# Reading a nanobody interface with a GNAT acetyltransferase

Our starting design is a 112-residue nanobody, modelled against a mostly helical surface of a GNAT family acetyltransferase from Dokdonia pacifica. It meets this target with its framework as well as all three CDR loops. Every structure and binding effect here is computed, and none is measured.

Target sequence: MSEIVSIKENTSSYDMIYQHLKNVEGLYVPPLSTYVNLEDYSHKLSNKADTIEILFDNNLVGLAAYYNNDQYLYLSNISIEKEYLKRGYGTILINRLIEKSLLYKKKILLEVNKGNTKAIKFYKKHGFMVHKTIDDSYEMCLQ

Starting nanobody: EVQLVESGGGLVQAGGSLRLSCVASGITISNHLLAWYRQPPGNERDWVATILDDSTLYADSVKGRFTVSRDNAKNTLYLQMNSLEPEDTATYYCWDSNRIIWGQGTLVTVSS

Modelled complex:
Amino acid sequence: MSEIVSIKENTSSYDMIYQHLKNVEGLYVPPLSTYVNLEDYSHKLSNKADTIEILFDNNLVGLAAYYNNDQYLYLSNISIEKEYLKRGYGTILINRLIEKSLLYKKKILLEVNKGNTKAIKFYKKHGFMVHKTIDDSYEMCLQ
Amino acid sequence: EVQLVESGGGLVQAGGSLRLSCVASGITISNHLLAWYRQPPGNERDWVATILDDSTLYADSVKGRFTVSRDNAKNTLYLQMNSLEPEDTATYYCWDSNRIIWGQGTLVTVSS
């Protein structure tokens, strides 16, 4: 068994998060940098969010960033670098977040653009449901 | 070697019941998040149920009919499936989030 893949929490620096988001931003619908300043967002995530991380040879290749709010966990970002898609890493990330949800006894909320059909399908097959519609987005929930 | 082995699948008439088992070896599953997924023929794997300690979550399509449970002493996860419908036909897989592994699957066929 090659154990060059590891799963860690809260170990990624600003630089690691920024570089990861820069690498994946074009996979978003719409691309992440069209509505988010990547530097500011990466600072916010590194300073304020909790992260679940997939590392390959110590490089950050998968990231789930969430906030542990008083009433719920808010999933701000879940992303996997293009070369590492279809390896089950998304399933690992979302189930680690579900573990947090059960431990904290808090539901998970997220917002996803209606046009991001791949992400919506991913969330639905892991039990998330549309909770409400907000402009061009869905708010999805896992209870 | 870490393995998850599902069993208990088979052919059953609509309205019937089956109990699936998932025996883990090479790891101890106590305090792990465990899940059942299913893959209908020609489709992607969909979530069915999750258990962590005493907390359980169920997909809407199976709520009230399926029950997930575990026996830590036997290192085994269970899925009790009642009131089965043809739409429940699938290969069922167990999953342990702490070890990045899938089981081999067990086929459930529900006839009308």

Numbering runs sequentially along each chain, without an antibody scheme. In CDR1, Leu33 rests on target Ile98 and Glu99. In CDR2, Leu52 lies against target Glu99, Leu102 and Leu103, and Leu57 also touches Leu102. In CDR3, Trp95 covers target Thr91 and Ile92, while Ile100 meets target Ile7 and Ile92.

From the framework, Tyr37 hydrogen-bonds to target Asn95 and His126, Glu44 forms salt bridges with target Lys121 and Lys125, and Asp60 touches target Met129. The binder's Trp47 lies on target His126 and Gly127, with a backbone-to-backbone hydrogen bond to Lys125.

Each design is made from, and compared with, the best one so far, which we call the parent. Substitutions are always in the binder.

## Leu33→Gly/Leu57→Asp

Does Leu33→Gly/Leu57→Asp improve or worsen predicted binding? It worsens it greatly, and the model cannot place the binder reliably. Glycine removes the side chain that covered target Ile98 and Glu99, while aspartate puts a charge where leucine met target Leu102. Either could cost hydrophobic contact, and we cannot separate them.

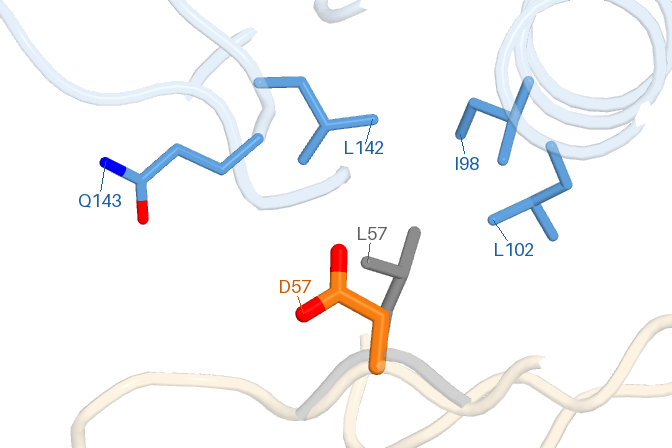
Leu57→Asp, laid onto the parent's pose near target Ile98, Leu102, Leu142 and Gln143, with the old side chain gray, the new one orange and target residues blue. Each close-up shows one of several predicted models, with close polar atoms joined by dashes; the text counts only contacts that most of the models share.

## Ser97→Leu

How does Ser97→Leu stack up against the parent? It is predicted to fall far behind, with no dependable pose. This CDR3 serine only grazes target Asn95 and Arg96, so there is little contact to lose. Perhaps leucine crowds the helix or disturbs the loop's shape.

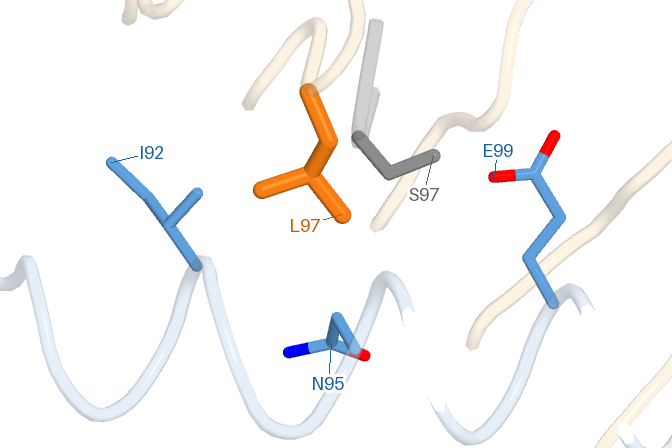
Ser97→Leu with target Ile92, Asn95 and Glu99.

## Trp95→Asp/Ser97→Asn

Can we regard Trp95→Asp/Ser97→Asn as beneficial? No, it is computed to be highly detrimental, and the binder's placement becomes uncertain. A small, charged aspartate is a poor replacement for the broad ring covering target Thr91 and Ile92. That is a plausible cause, but asparagine also enlarges position 97, beside target Asn95 and Arg96.

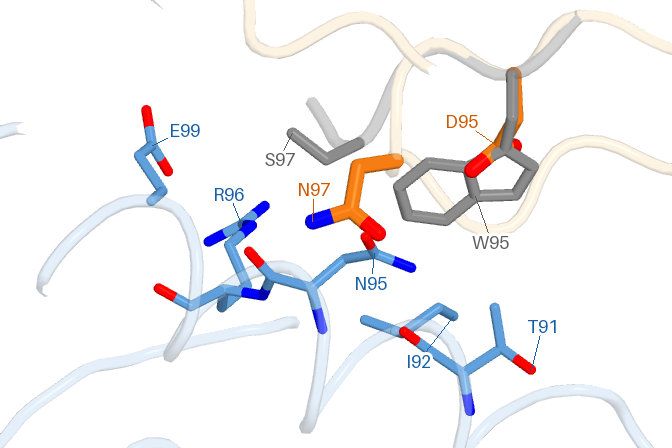
Trp95→Asp/Ser97→Asn, laid onto the parent's pose near target Thr91, Ile92, Asn95, Arg96 and Glu99.

## Leu57→Lys

Can you tell whether Leu57→Lys helps or hurts? It hurts predicted binding. Lysine keeps leucine's contact with target Leu102 and reaches target Ser101 and Gln143, hydrogen-bonding to the former and to the backbone of the latter. The binder's Trp47 also gains target Leu142. These additions do not explain the decline, though the cost of drawing a charged group out of water may offset them.

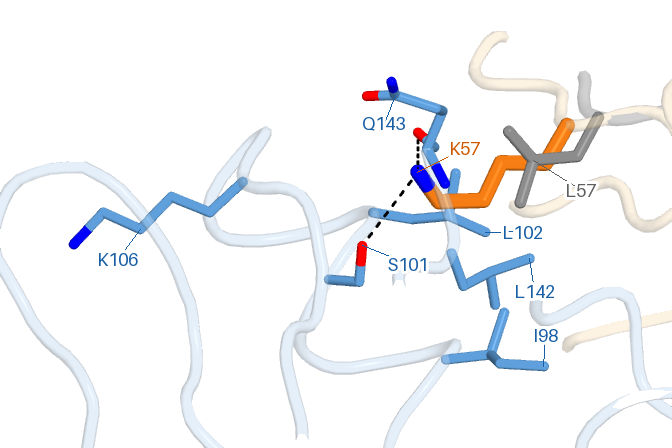
Leu57→Lys with target Ile98, Ser101, Leu102, Lys106, Leu142 and Gln143.

## Leu57→Trp

Where does Leu57→Trp stand against the parent? Far behind in the prediction, which yields no trustworthy arrangement of the complex. Tryptophan is hydrophobic, like the leucine that touched target Leu102, but its rigid double ring may be too wide for this spot.

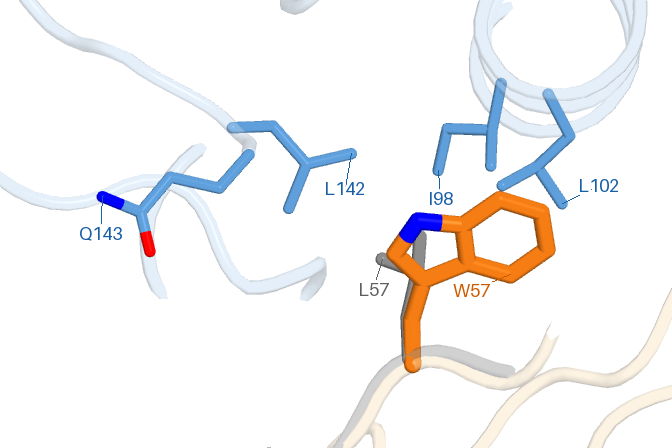
Leu57→Trp, laid onto the parent's pose near target Ile98, Leu102, Leu142 and Gln143.

## Ile100→Val

Is Ile100→Val an advantage? No, it appears inconsequential for predicted binding, and the parent stays. Valine, one carbon smaller, keeps the contact with target Ile92 and lets go of target Ile7. We can infer that reaching Ile7 matters little.

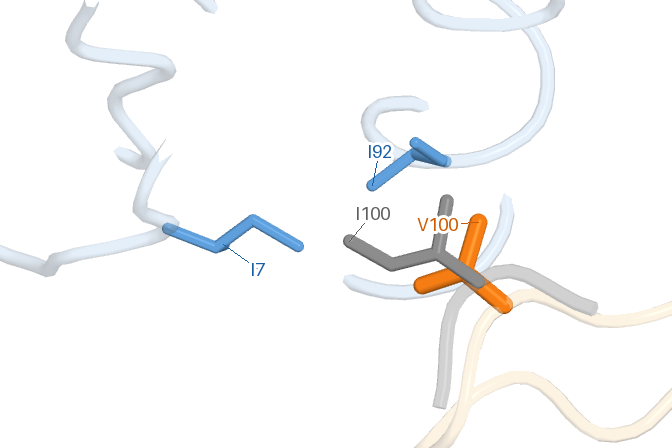
Ile100→Val with target Ile7 and Ile92.

## Thr50→Lys/Ser97→Tyr

Does Thr50→Lys/Ser97→Tyr strengthen or weaken modelled binding? It weakens it severely, leaving no settled pose. Thr50 in CDR2 only brushes target Leu102, as Ser97 does target Asn95 and Arg96. Both replacements are much larger, and lysine brings a charge toward a hydrophobic surface, so either may be hard to accommodate.

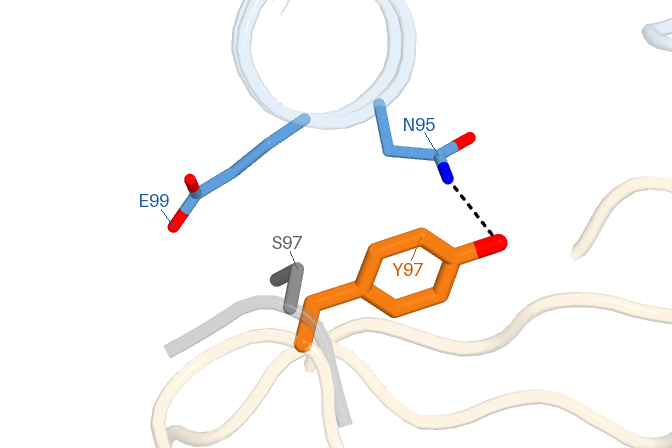
Ser97→Tyr with target Asn95 and Glu99.

## Leu52→Ser

How does Leu52→Ser compare with the parent? It trails by a wide margin in predicted binding, and its docking is unresolved. Leucine spans target Glu99, Leu102 and Leu103, a surface that short, polar serine probably cannot cover. Because this substitution comes alone, it shows that position 52 matters in the model.

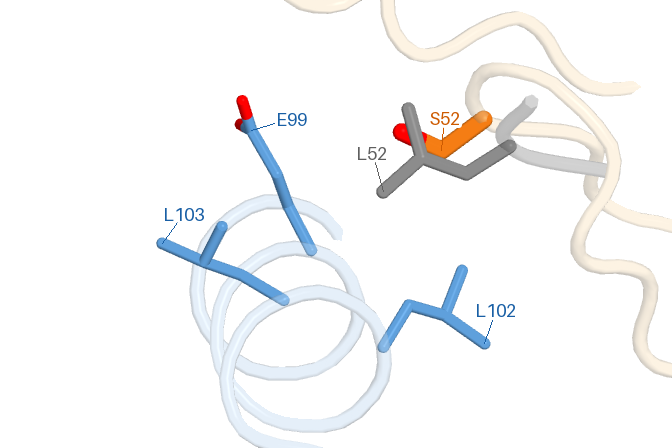
Leu52→Ser with target Glu99, Leu102 and Leu103.

## Ser55→Leu/Asn98→Glu

Should we count Ser55→Leu/Asn98→Glu as beneficial? Yes, predicted binding improves, and this design becomes the parent. In CDR2, serine hardly reached target Leu102, whereas leucine settles against it. In CDR3, asparagine skimmed target Arg96 and Glu99, and glutamate finds no lasting partner. Elsewhere, binder Trp47 gains target Leu142 and binder Leu33 leaves target Ile98.

The new leucine-to-leucine contact is the more evident explanation, but neither substitution is tested alone.

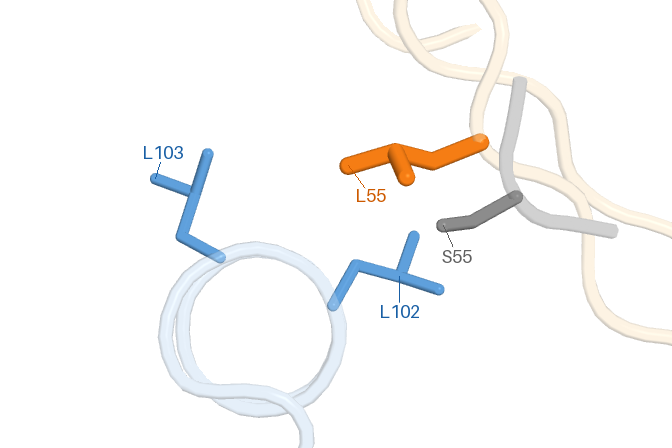
Ser55→Leu with target Leu102 and Leu103.

## Leu57→Lys alongside Leu55 and Glu98

On this parent, does Leu57→Lys raise or lower predicted binding? Neither; it looks neutral and is not kept. Binder Leu57 now rests on target Leu142 and Gln143. Lysine retains those contacts, adds target Leu102, and again hydrogen-bonds to Ser101 and the Gln143 backbone, while binder Glu44 stops touching target Lys121.

Why would the same substitution now cost less? Possibly because Leu55 covers target Leu102, leaving less to depend on position 57.

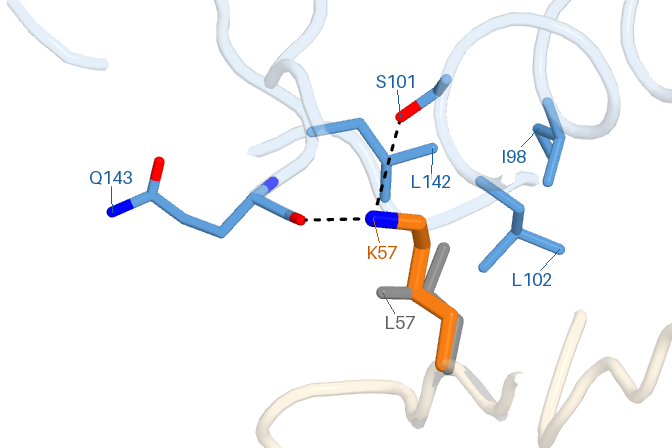
Leu57→Lys with target Ile98, Ser101, Leu102, Leu142 and Gln143.

## Thr50→Ala

How does Thr50→Ala measure up? It comes out ahead in the computation and is carried forward as the parent. Threonine lightly touched target Asn95, Ile98 and Leu102, and alanine only brushes Ile98. The gains appear in the framework: Trp47 now lies against target Ile98, and Lys63 hydrogen-bonds to the backbone of target Gln143, although Glu44 loses its touch on target Lys121.

Removing a branched, polar side chain may let the surrounding surfaces fit together more closely.

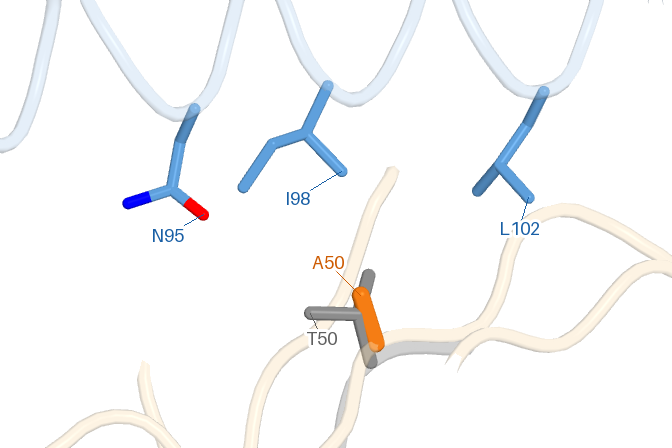
Thr50→Ala with target Asn95, Ile98 and Leu102.

## Leu33→Ile/Leu57→Val

Can Leu33→Ile/Leu57→Val be called a benefit? No, it is predicted to be detrimental. Position 33 keeps target Glu99 but trades Asn95 for Ile98, and position 57 keeps target Gln143 but trades Leu142 for Leu102. The hydrogen bond from binder Lys63 disappears, as does a close, like-charged approach of binder Glu98 to target Glu99.

Both new side chains branch nearer the backbone than leucine, which may shift the fit, though we cannot say which is responsible.

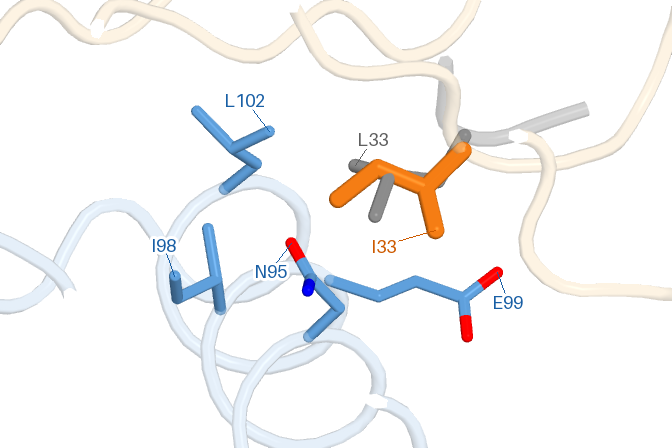
Leu33→Ile with target Asn95, Ile98, Glu99 and Leu102.

## Leu57→Met/Ile100→Leu

Is predicted binding better or worse with Leu57→Met/Ile100→Leu? It is about the same, so we keep the parent. Flexible methionine holds target Leu142 and Gln143 and adds Leu102. At position 100, where isoleucine now touches only target Ile92, leucine also reaches Ile7. Binder Trp95, meanwhile, loses contact with target Asn95. These conservative substitutions seem to be tolerated together, with no net gain.

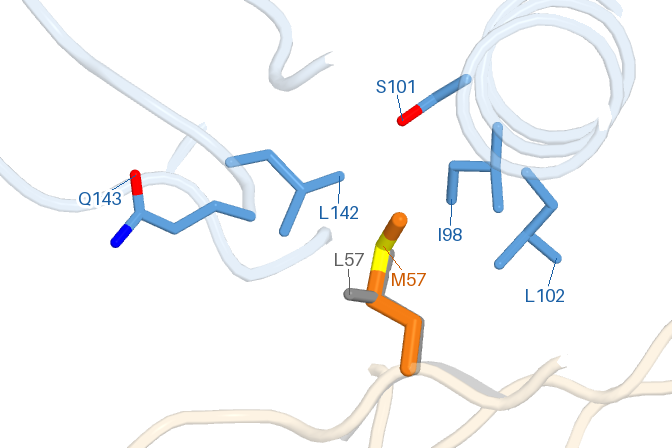
Leu57→Met with target Ile98, Ser101, Leu102, Leu142 and Gln143.

## Leu52→Phe/Ser97→Gly

Where does Leu52→Phe/Ser97→Gly rank beside the parent? Far below it in modelled binding. Leu52 in this parent rests on target Leu103, and phenylalanine extends that contact to Glu99. Glycine replaces serine's faint touch on target Arg96 with a backbone hydrogen bond. The contacts do not account for the drop; the ring may fit awkwardly, or glycine may loosen CDR3.

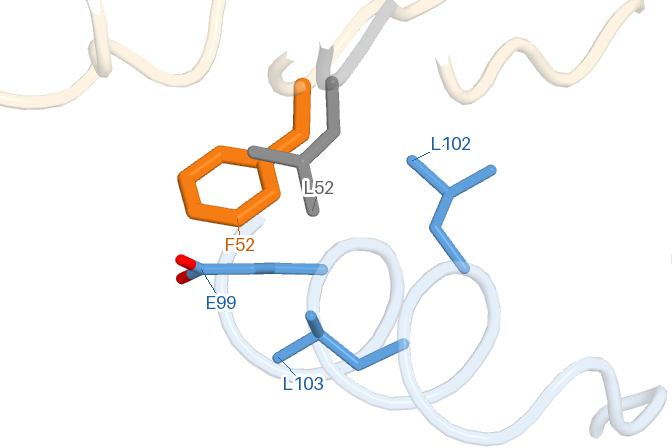
Leu52→Phe with target Glu99, Leu102 and Leu103.

## Leu52→Tyr/Glu98→Arg

Can we expect Leu52→Tyr/Glu98→Arg to be beneficial? No, the prediction is much worse. Tyrosine spreads from target Leu103 onto Glu99 and Leu102. Arginine turns the repulsion with target Glu99 into a salt bridge, but presses against the positive target Arg96. Binder Leu33 also loses target Asn95, and Lys63 loses its hydrogen bond.

Both designs with a ring at position 52 do badly, which casts suspicion on it, though each carries another substitution.

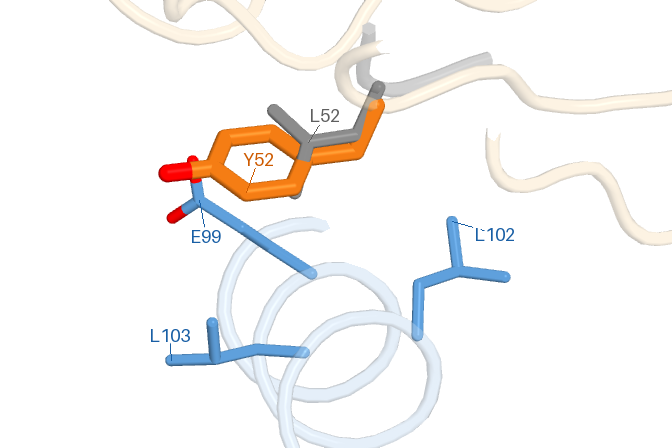
Leu52→Tyr with target Glu99, Leu102 and Leu103.

## Leu33→Asp/Leu52→Thr

Does Leu33→Asp/Leu52→Thr help or hinder predicted binding? It hinders it badly, and no convincing complex emerges. Aspartate replaces a leucine lying on target Asn95 and Glu99, so it may be repelled by the glutamate. Threonine offers target Leu103 less hydrophobic surface than leucine does. Either could contribute.

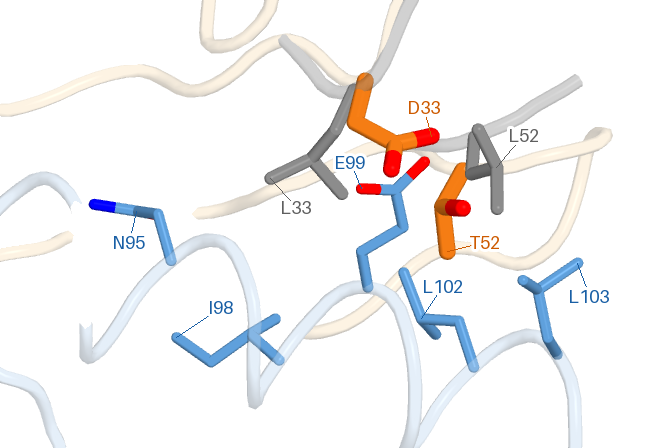
Leu33→Asp/Leu52→Thr, laid onto the parent's pose near target Asn95, Ile98, Glu99, Leu102 and Leu103.

## Leu57→Tyr

How does Leu57→Tyr fare against the parent? It is computed to be far behind, with the binder's position left in doubt. Leucine sits against target Leu142 and Gln143, where slender lysine and methionine can also be placed. Tyrosine's result echoes tryptophan's and suggests that a bulky ring does not fit.

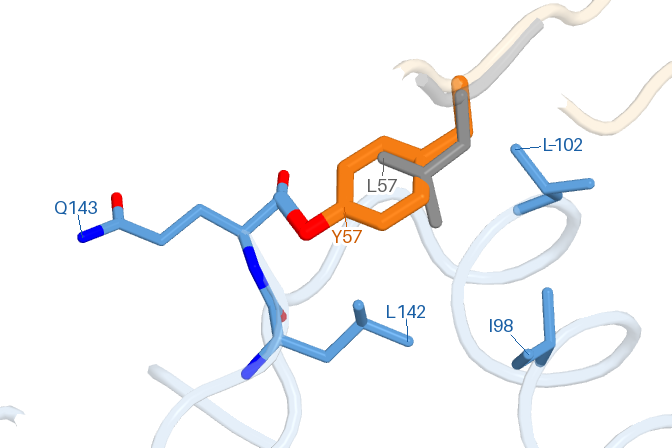
Leu57→Tyr with target Ile98, Leu102, Leu142 and Gln143.

## What the target wants from a binder

The best design overall carries Thr50→Ala/Ser55→Leu/Asn98→Glu. Its predicted binding is far better than that of the start, and its interface is modelled with confidence.

Final nanobody: EVQLVESGGGLVQAGGSLRLSCVASGITISNHLLAWYRQPPGNERDWVAAILDDLTLYADSVKGRFTVSRDNAKNTLYLQMNSLEPEDTATYYCWDSERIIWGQGTLVTVSS

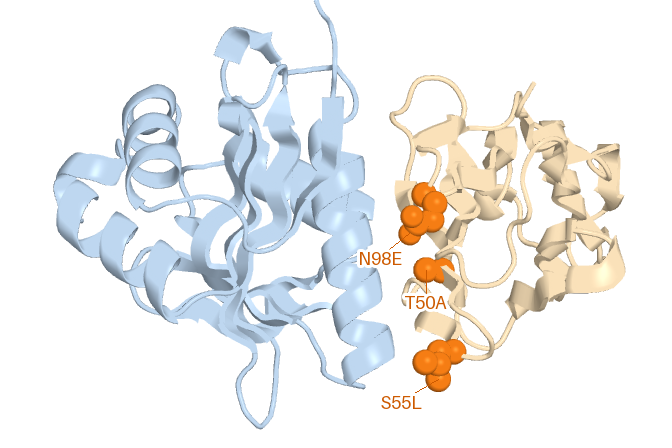
The whole final complex, with the target pale blue, the binder pale orange and the side chains that differ from the start as orange spheres.

The predictions favor leucines along the target's helix: binder Leu52 on target Leu103, Leu55 on target Leu102, and Leu33 on target Asn95 and Glu99. Position 52 has direct support, while the evidence at 33 and 55 comes from paired substitutions. Binder position 57, facing target Leu142 and Gln143, suits leucine, tolerates methionine in the pairing tried, and accepts lysine on the Leu55/Glu98 parent.

Small side chains are favored at binder positions 50 and 97, namely alanine and serine. CDR3 covers target Ile92 with Trp95 and a modest aliphatic residue at 100. Binder Glu98 lies near the like-charged target Glu99, and its own value remains unproven.

The framework supplies the rest, although these residues are never varied. Tyr37 hydrogen-bonds to target Asn95 and His126, Glu44 pairs with target Lys125, and Lys63 bonds to the target Gln143 backbone. Asp60 touches target Met129, and Trp47 spreads over target Ile98, His126, Gly127 and Leu142.

The predictions argue against rings at binder position 57, serine at 52 and added bulk at 97. With less certainty, they also disfavor rings at 52, lysine at 50, and aspartate at 33, 57 or 95. Above all, they favor hydrophobic side chains of the right size and shape over extra hydrogen bonds or salt bridges.